The binder covers a helical face of the flagellar protein FliT from Brenneria, where charged and polar side chains lie among leucines, a valine and a phenylalanine. All structures and outcomes here are computational predictions, and none comes from an experiment.

The target sequence, possibly one domain of the protein: MNASQSILELYKQSLVLSNECLLLAKKAEWDKLIDFSHRYITTVEKLSQLSLSENIQLPSDARQKIKIMLQQILNNEVEIKQLLQARMSELKGLINVTSQQHSVNATYNKFSDKKSFLAGKVNADD

The starting binder, a nanobody of 125 residues: DVQLVESGGGLVQPGGSLRLSCAASGRTSSIEVTGWFRQAPGKEREFVVAILPTGVTYDAVSLEGRFTISRDNAKNTVYLQINSLRPEDTAVYYCASSEDSGRILDLNPSAWDYWGQGTLVTVSS

In silico complex, binder last:
């Protein structure tokens, strides 16, 4: 598998993980969401490192596929963040500071910390 | 303990289609991911496609979308639809599953918990 296919694979993996995170959030499967968000962040980190170290020129069709996947990933992140914010508000209304509240806050921060890389990739390849 | 039984293999002509089945029994509620691998003669077992209970799927980029996984929850059965068959698709196809849904992206066969015996697909040239 060449470097171009490896980058496509990592973008596809990122999209799959963000789709799963979104569905888990919609189903209120918070413990599973926490686990999958960790996998998502790890995959985005691999993508960042590969992109920087490989300095790869991508074919036009690969760039278009990546652009579409990035748009979908970023849309997923917005919706995931909204669902997490709603959950945090719900937990504050019941009883302050619980084990689950701590885990949800940590998951929200993970998504906020990783947005800047993917947003940069969308702008870079126009 | 989970048992996986594949079926639907056989001899097909190039350009044709085939649907493989993977029936699960035993502790099926513990399954968090099901997928398909294949092994061509003289080659290593390679990942094809997987599905999560949520319906999220992942297929290998190198296979160019010709392989589609689906699930029938009522039958505890997962299907592999293979379209536009080519001679290079000739292989033993294995169903695999895991109790760890994170395996959906793990291309290493050794990371998967349960395996069927395999079903042979032969595409005549």
């Amino acid at each position: 598998m060449n470097a171009s296919q490896s980058i496509l694979e990592l973008y596809k993996q990122s999209l799959v993980l963000s789709n799963e995170c979104l569905l888990l959030a919609k189903k209120a499967e918070w413990d599973k969401l926490i686990d999958f968000s960790h996998r998502y962040i790890t995959t985005v980190e691999k993508l960042s490192q590969l992109s920087l170290s490989e300095n790869i020129q991508l074919p036009s069709d690969a760039r278009q596929k990546i652009k579409i996947m990035l748009q979908q990933i970023l849309n997923n992140e917005v919706e995931i963040k909204q669902l997490l914010q709603a959950r945090m508000s719900e937990l504050k209304g019941l009883i302050n500071v619980t084990s689950q509240q701590h885990s949800v806050n940590a998951t929200y921060n993970k998504f906020s910390d990783k947005k800047s890389f993917l947003a940069g990739k969308v702008n870079a390849d126009d | 303990d989970v048992q996986l039984v594949e079926s639907g293999g056989g001899l097909v002509q190039p350009g044709g289609s085939l649907r493989l089945s993977c029936a699960a029994s035993g502790r099926t509620s513990s399954i968090e991911v099901t997928g398909w691998f294949r092994q061509a003669p003289g080659k290593e077992r390679e990942f094809v496609v997987a599905i999560l209970p949520t319906g999220v799927t992942y297929d290998a980029v190198s296979l160019e979308g010709r392989f589609t996984i689906s699930r029938d929850n009522a039958k505890n059965t997962v299907y592999l639809q293979i379209n536009s068959l080519r001679p290079e698709d000739t292989a033993v196809y294995y169903c695999a599953s895991s109790e760890d849904s994170g395996r959906i992206l793990d291309l290493n066969p050794s990371a998967w918990d349960y395996w069927g015996q395999g079903t042979l697909v032969t595409v005549s040239s």

Numbering runs sequentially along each chain and follows no antibody scheme. Each step mutates the running best, initially the starting design, and is compared with it.

## Step 1: positions 54 and 105

In the binder's CDR2 loop, T54 hydrogen-bonds to target E20 and rests against E20 and L23. In CDR3, L105 lies against target Q13 and L17. What follows from T to Q at position 54 with L to E at position 105?

Result: The pair is predicted to impair binding severely, and no reliable pose emerges. Glutamine may be too long, or glutamate too polar beside target L17.

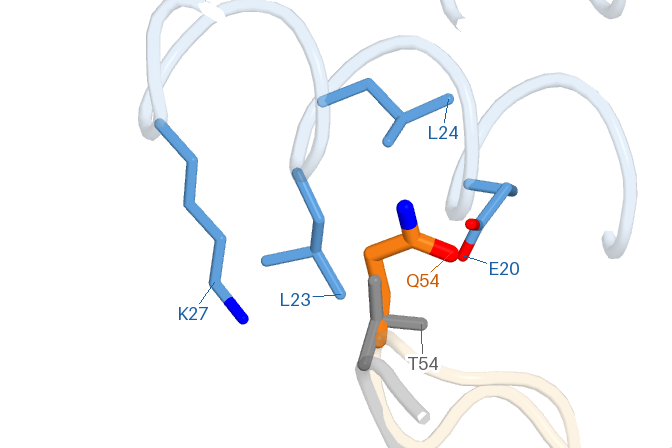
T to Q at position 54 near target E20, L23, L24 and K27, with the old side chain gray, the new one orange and target residues blue. The close-ups each come from a single predicted structure, whose polar contacts are dashed; a bond that most other predictions lack is treated as absent in the text.

## Step 2: positions 52 and 59

Binder L52 touches target E20 and F36, while D59, also in CDR2, holds target K12 through a salt bridge and a backbone hydrogen bond. How does the design fare with L to E at position 52 and D to S at position 59?

Result: Computed binding goes down sharply, leaving the pose uncertain. Glutamate could repel target E20, and serine cannot form the salt bridge. Either might be responsible.

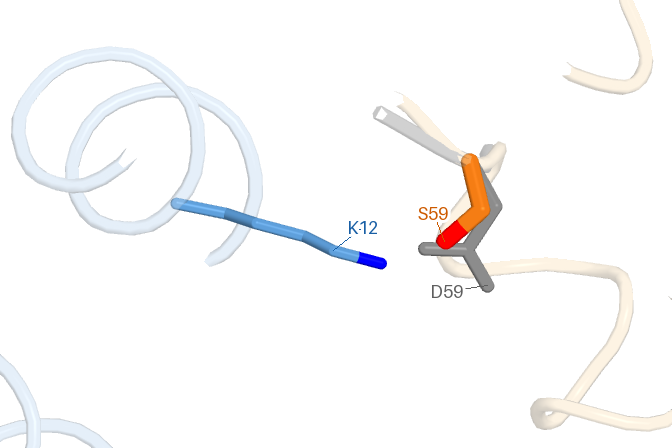
D to S at position 59, with target K12.

## Step 3: positions 54 and 105 again

Binder T54 still meets target E20 and L23, and L105 meets Q13 and L17. What about T to G at position 54 and L to Y at position 105?

Result: This variant is predicted to bind far worse and has no dependable placement. Glycine gives up threonine's hydroxyl and methyl, while tyrosine may crowd its neighbors.

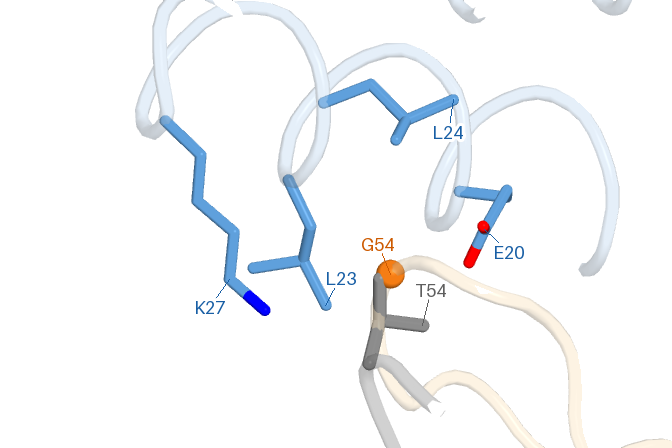
T to G at position 54, with target E20, L23, L24 and K27.

## Step 4: position 58

Y58, in the binder's CDR2, hydrogen-bonds to target E9 and Q13 and lies across K12, Q13 and V16. What does Y to V at position 58 do?

Result: The mutation is expected to reduce affinity greatly, and no convincing complex forms. Valine probably lacks both the reach and the polar group to replace those contacts.

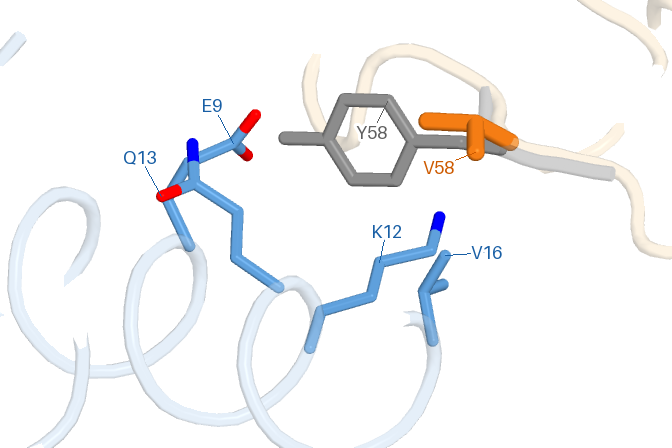
Y to V at position 58, with target E9, K12, Q13 and V16.

## Step 5: positions 59, 101 and 105

Binder D59 pairs with target K12. In CDR3, S101 touches target F36, and L105 touches Q13 and L17. What comes of D to G at position 59, S to I at position 101 and L to H at position 105?

Result: Together they are predicted to diminish binding drastically, with no settled pose. Losing the charge opposite target K12 may matter, but the three effects cannot be separated.

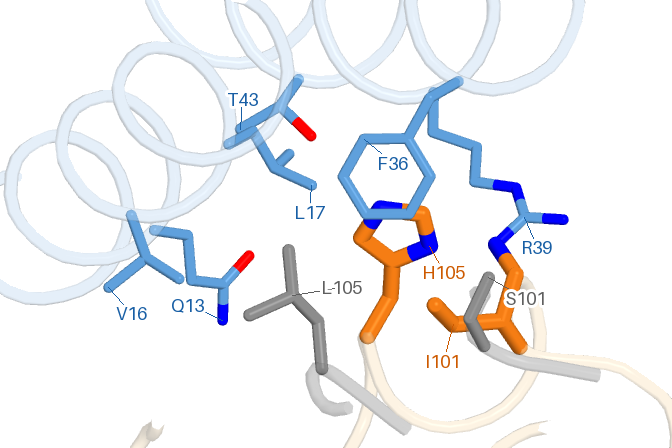
L to H at position 105 and S to I at position 101, with target Q13, L17, F36 and R39.

## Step 6: positions 58, 100 and 101

Binder Y58 spans target E9 to V16, D100 in CDR3 forms a salt bridge with target R39, and S101 meets F36. What happens with Y to R at position 58, D to G at position 100 and S to A at position 101?

Result: Computed binding falls a long way, and the binder adopts a different pose. Its R58 pairs with target E77 and touches L74, A101 grazes K67 and L70, and G100 has no steady partner. The combination apparently removes too much of what holds the original site.

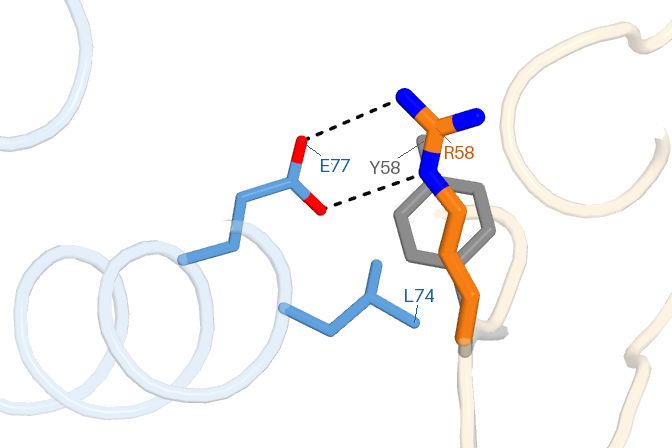
Y to R at position 58, with target L74 and E77.

## Step 7: position 101

The binder's small S101 sits against the ring of target F36. What is the effect of S to K at position 101?

Result: Lysine is predicted to impair binding heavily, and the pose becomes unreliable. A long, positive side chain may fit poorly on a patch flanked by target K32 and R39.

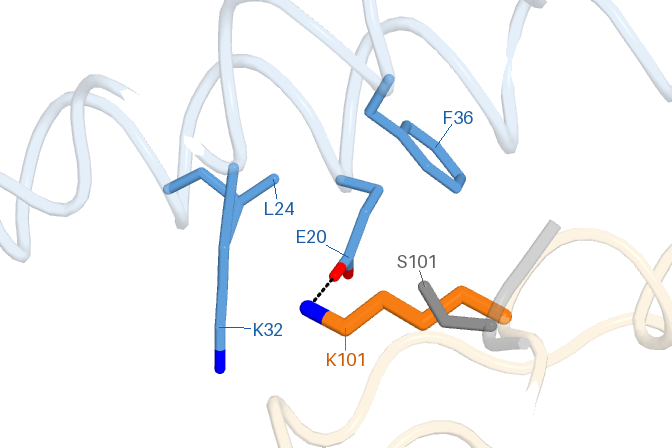
S to K at position 101, with target E20, L24, K32 and F36.

## Step 8: position 58 again

Binder Y58 offers its ring to target K12, Q13 and V16, and hydrogen bonds to E9 and Q13. Where does Y to F at position 58, which removes only the hydroxyl, lead?

Result: The design is predicted to bind worse. F58 keeps the packing but loses both hydrogen bonds. Set beside valine's larger loss, this suggests that the ring and the polar group each contribute.

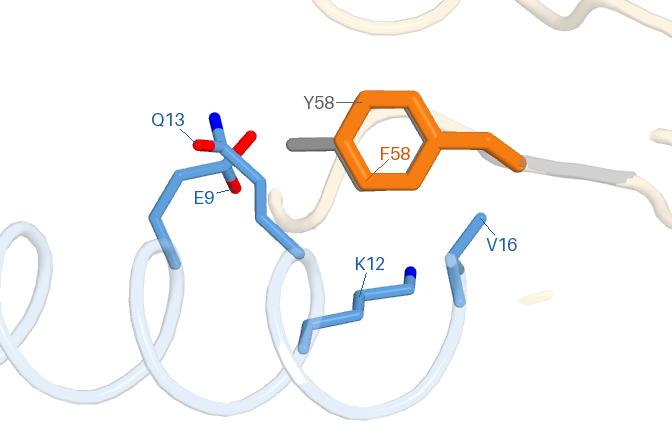
Y to F at position 58, with target E9, K12, Q13 and V16.

## Step 9: position 52

Binder L52 lies against acidic E20 and aromatic F36 of the target. How does L to R at position 52 play out?

Result: Arginine is expected to reduce affinity sharply, with no trustworthy pose. Although it could in principle pair with target E20, this spot seems to suit a compact hydrophobic side chain.

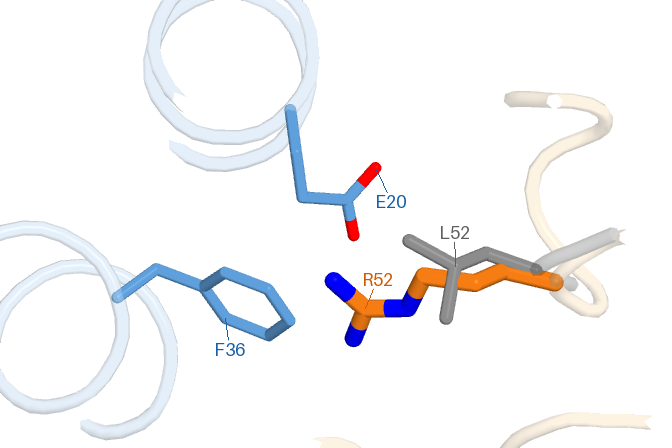
L to R at position 52, with target E20 and F36.

## Step 10: position 100

Binder D100 makes a salt bridge with target R39. What does D to L at position 100 bring?

Result: Computed binding goes down, and L100 finds no lasting contact. CDR2 also adjusts: P53 meets target F36, T54 gains a backbone hydrogen bond to E20, and V56 trades E20 for V16. These gains apparently do not repay the lost charge pair.

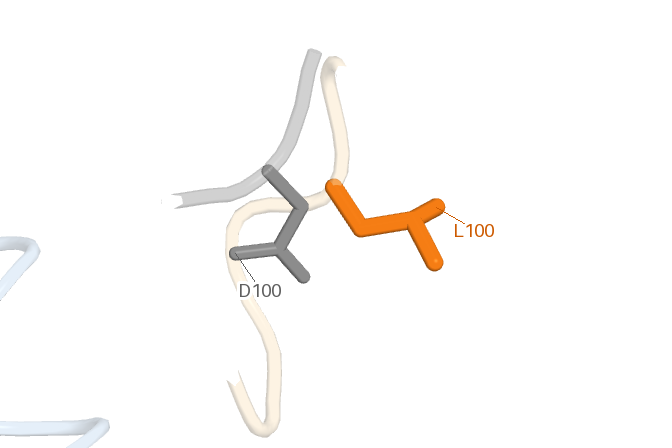
D to L at position 100, with no target residue near enough to be drawn.

## Step 11: position 32

In the binder's CDR1, E32 forms a salt bridge with the target's K32. What follows from E to R at position 32?

Result: The reversal is predicted to diminish binding. Binder R32 holds no steady contact, probably because a positive side chain now faces the target's lysine.

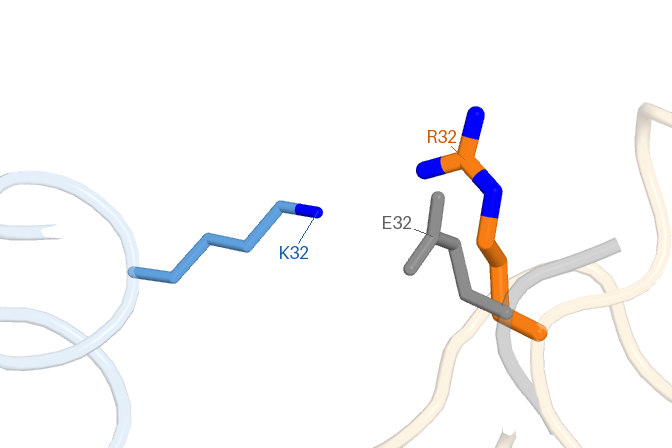
E to R at position 32, with target K32.

## Step 12: positions 101 and 102

Binder S101 rests on target F36, and G102 only brushes F36 and R39. How do S to N at position 101 and G to R at position 102 fare?

Result: The pair is predicted to improve binding and becomes the running best. N101 touches and hydrogen-bonds to target D35, while R102 only grazes R39. CDR2 adjusts as in step 10, and binder D100 loses its salt bridge, so that bridge is not indispensable. The bond to D35 may help, but neither mutation is tested alone.

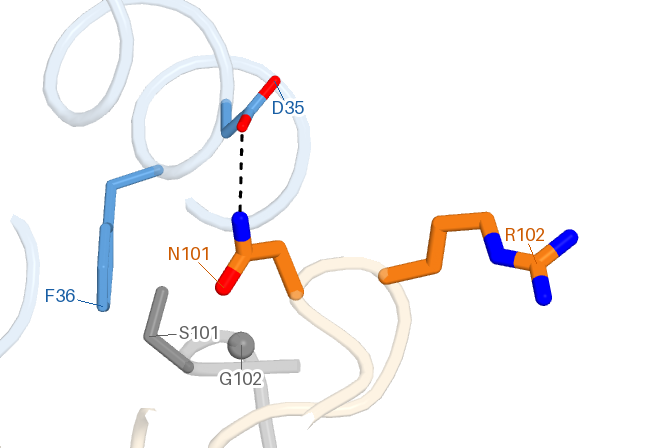
S to N at position 101 and G to R at position 102, with target D35 and F36.

## Step 13: positions 52, 58 and 102

Binder L52 touches target E20 and F36, Y58 bonds to E9 and covers K12, Q13 and V16, and R102 skims R39. What about L to V at position 52, Y to W at position 58 and R to T at position 102?

Result: The trio is predicted to bind much worse, and its placement is unresolved. Valine may fall short or tryptophan may be too bulky, though no single cause stands out.

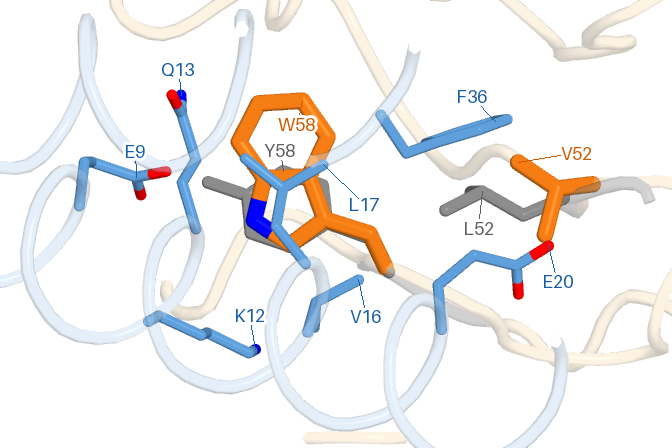
Y to W at position 58 and L to V at position 52, with target E9, K12, V16, E20 and F36.

## Step 14: positions 58, 101 and 102

Binder Y58 retains those contacts, N101 bonds to target D35, and R102 is marginally in touch with R39. What comes of Y to H at position 58, N to S at position 101 and R to A at position 102?

Result: These mutations are expected to enhance affinity, giving a new running best. H58 keeps the hydrogen bond to target E9 and packs against K12 and V16. The restored S101 returns to F36, and A102 settles against R39.

Elsewhere, binder V56 regains target E20, framework V61 meets L8, and R103 comes near the like-charged R39. Binder P53 leaves F36, and T54 loses its backbone bond and a contact with L24. Histidine plausibly fits as another polar ring, and alanine as a small neutral neighbor for R39, but the credit cannot be divided.

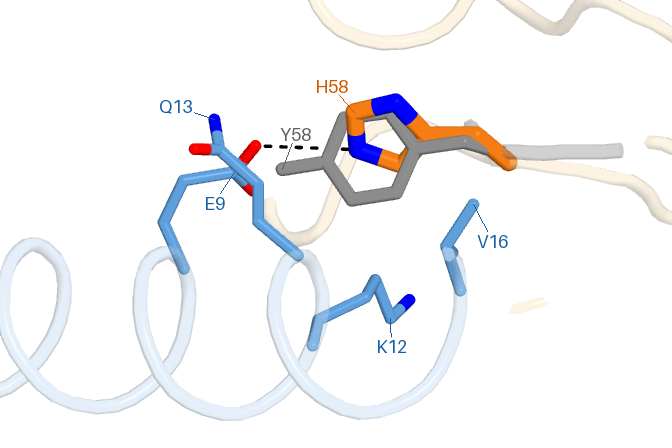
Y to H at position 58, with target E9, K12, Q13 and V16.

## Step 15: position 54

Binder T54 hydrogen-bonds to target E20 and leans on E20 and L23. What does T to S at position 54 do?

Result: Serine is predicted to impair binding, even though binder R103 moves away from target R39. S54 keeps the hydrogen bond but loses the packing, which suggests that threonine's methyl group matters.

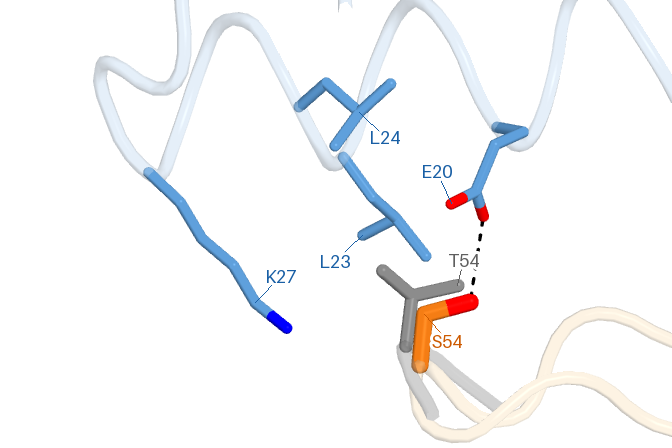
T to S at position 54, with target E20, L23, L24 and K27.

## Step 16: positions 57 and 58

In the binder's CDR2, T57 just grazes target V16, while H58 bonds to E9 and touches K12 and V16. What happens with T to I at position 57 and H to F at position 58?

Result: Computed binding drops steeply, and no credible pose remains. Phenylalanine cannot make the bond to target E9, as in step 8, and isoleucine may add to the cost.

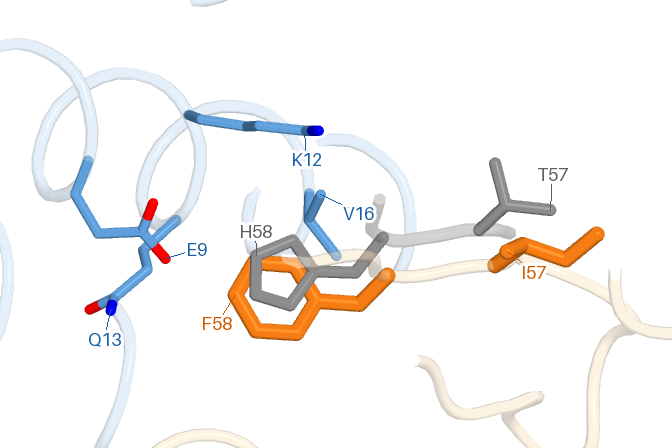
H to F at position 58 and T to I at position 57, with target E9, K12, Q13 and V16.

## Step 17: position 105

Binder L105 lies against target Q13 and L17. What is the effect of L to I at position 105?

Result: Isoleucine is predicted to boost binding, and this design becomes the running best. I105 touches the same two residues, so the contacts do not explain the gain. Its different branching may simply fit more snugly.

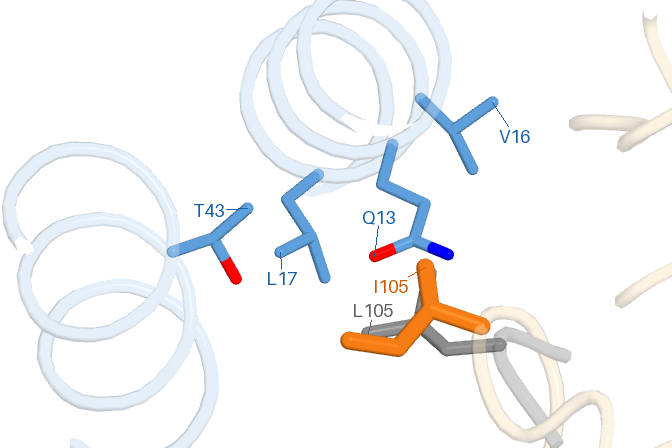
L to I at position 105, with target Q13, V16, L17 and T43.

## Step 18: positions 56, 101 and 105

Binder V56, in CDR2, touches target N19, E20 and L23, while S101 meets F36 and I105 meets Q13 and L17. Where do V to I at position 56, S to Y at position 101 and I to N at position 105 lead?

Result: The combination is expected to reduce affinity greatly and yields no reliable pose. Added bulk at 56 or 101 could be responsible, as could a polar side chain at 105.

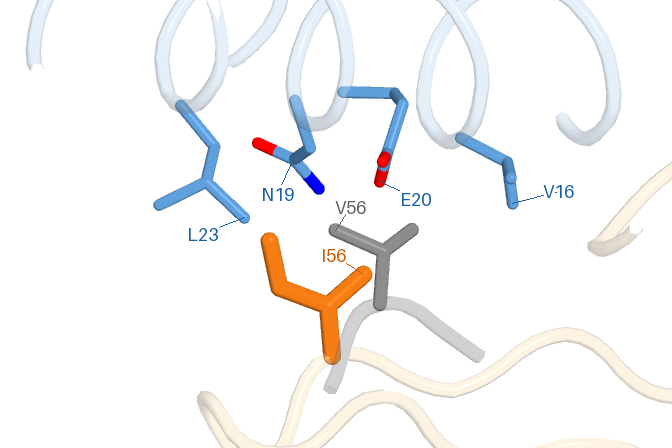
V to I at position 56, with target V16, N19, E20 and L23.

## The overall best and what FliT wants

The design from step 17 is the best overall, with a confidently modelled interface, and is predicted to bind far better than the start. It carries Y to H at position 58, G to A at position 102 and L to I at position 105.

Its sequence: DVQLVESGGGLVQPGGSLRLSCAASGRTSSIEVTGWFRQAPGKEREFVVAILPTGVTHDAVSLEGRFTISRDNAKNTVYLQINSLRPEDTAVYYCASSEDSARIIDLNPSAWDYWGQGTLVTVSS

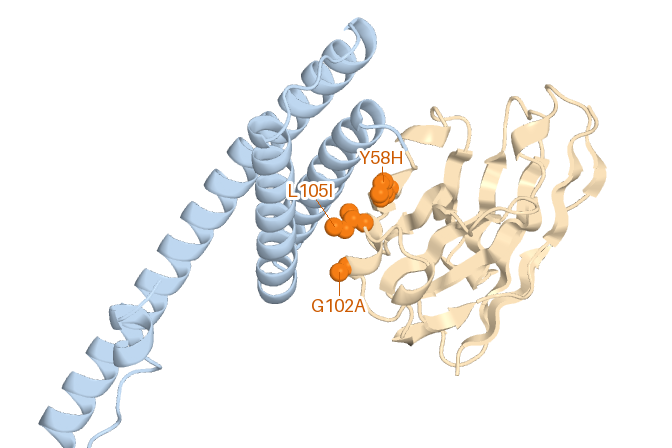
The final complex, with the target pale blue, the binder pale orange and side chains that differ from the start as orange spheres.

Along the binder's CDR2, the predictions favor leucine at 52 beside target E20, and threonine at 54 to both bond to and pack against E20. Position 58 does best with a polar ring, histidine or tyrosine, that reaches target E9 and covers V16. Valine at 56 against target N19, E20 and L23, and aspartate at 59 opposite K12, also carry the interface, though neither is mutated alone.

In CDR3, the predictions favor aspartate over leucine at 100, facing target R39, and isoleucine at 105 against Q13 and L17. The best design keeps small residues at 101 and 102, beside target F36 and R39. Binder V61, I104 and L107 add packing around target L8, E9, K12 and V16, but remain untested.

The predictions argue against arginine at binder position 32 or 52, lysine at 101, serine at 54, and valine or phenylalanine at 58. Polar or aromatic residues at 105 also fare badly, though only alongside other mutations. Overall, this surface appears to favor modestly sized side chains that pack closely while keeping hydrogen bonds to target E9 and E20.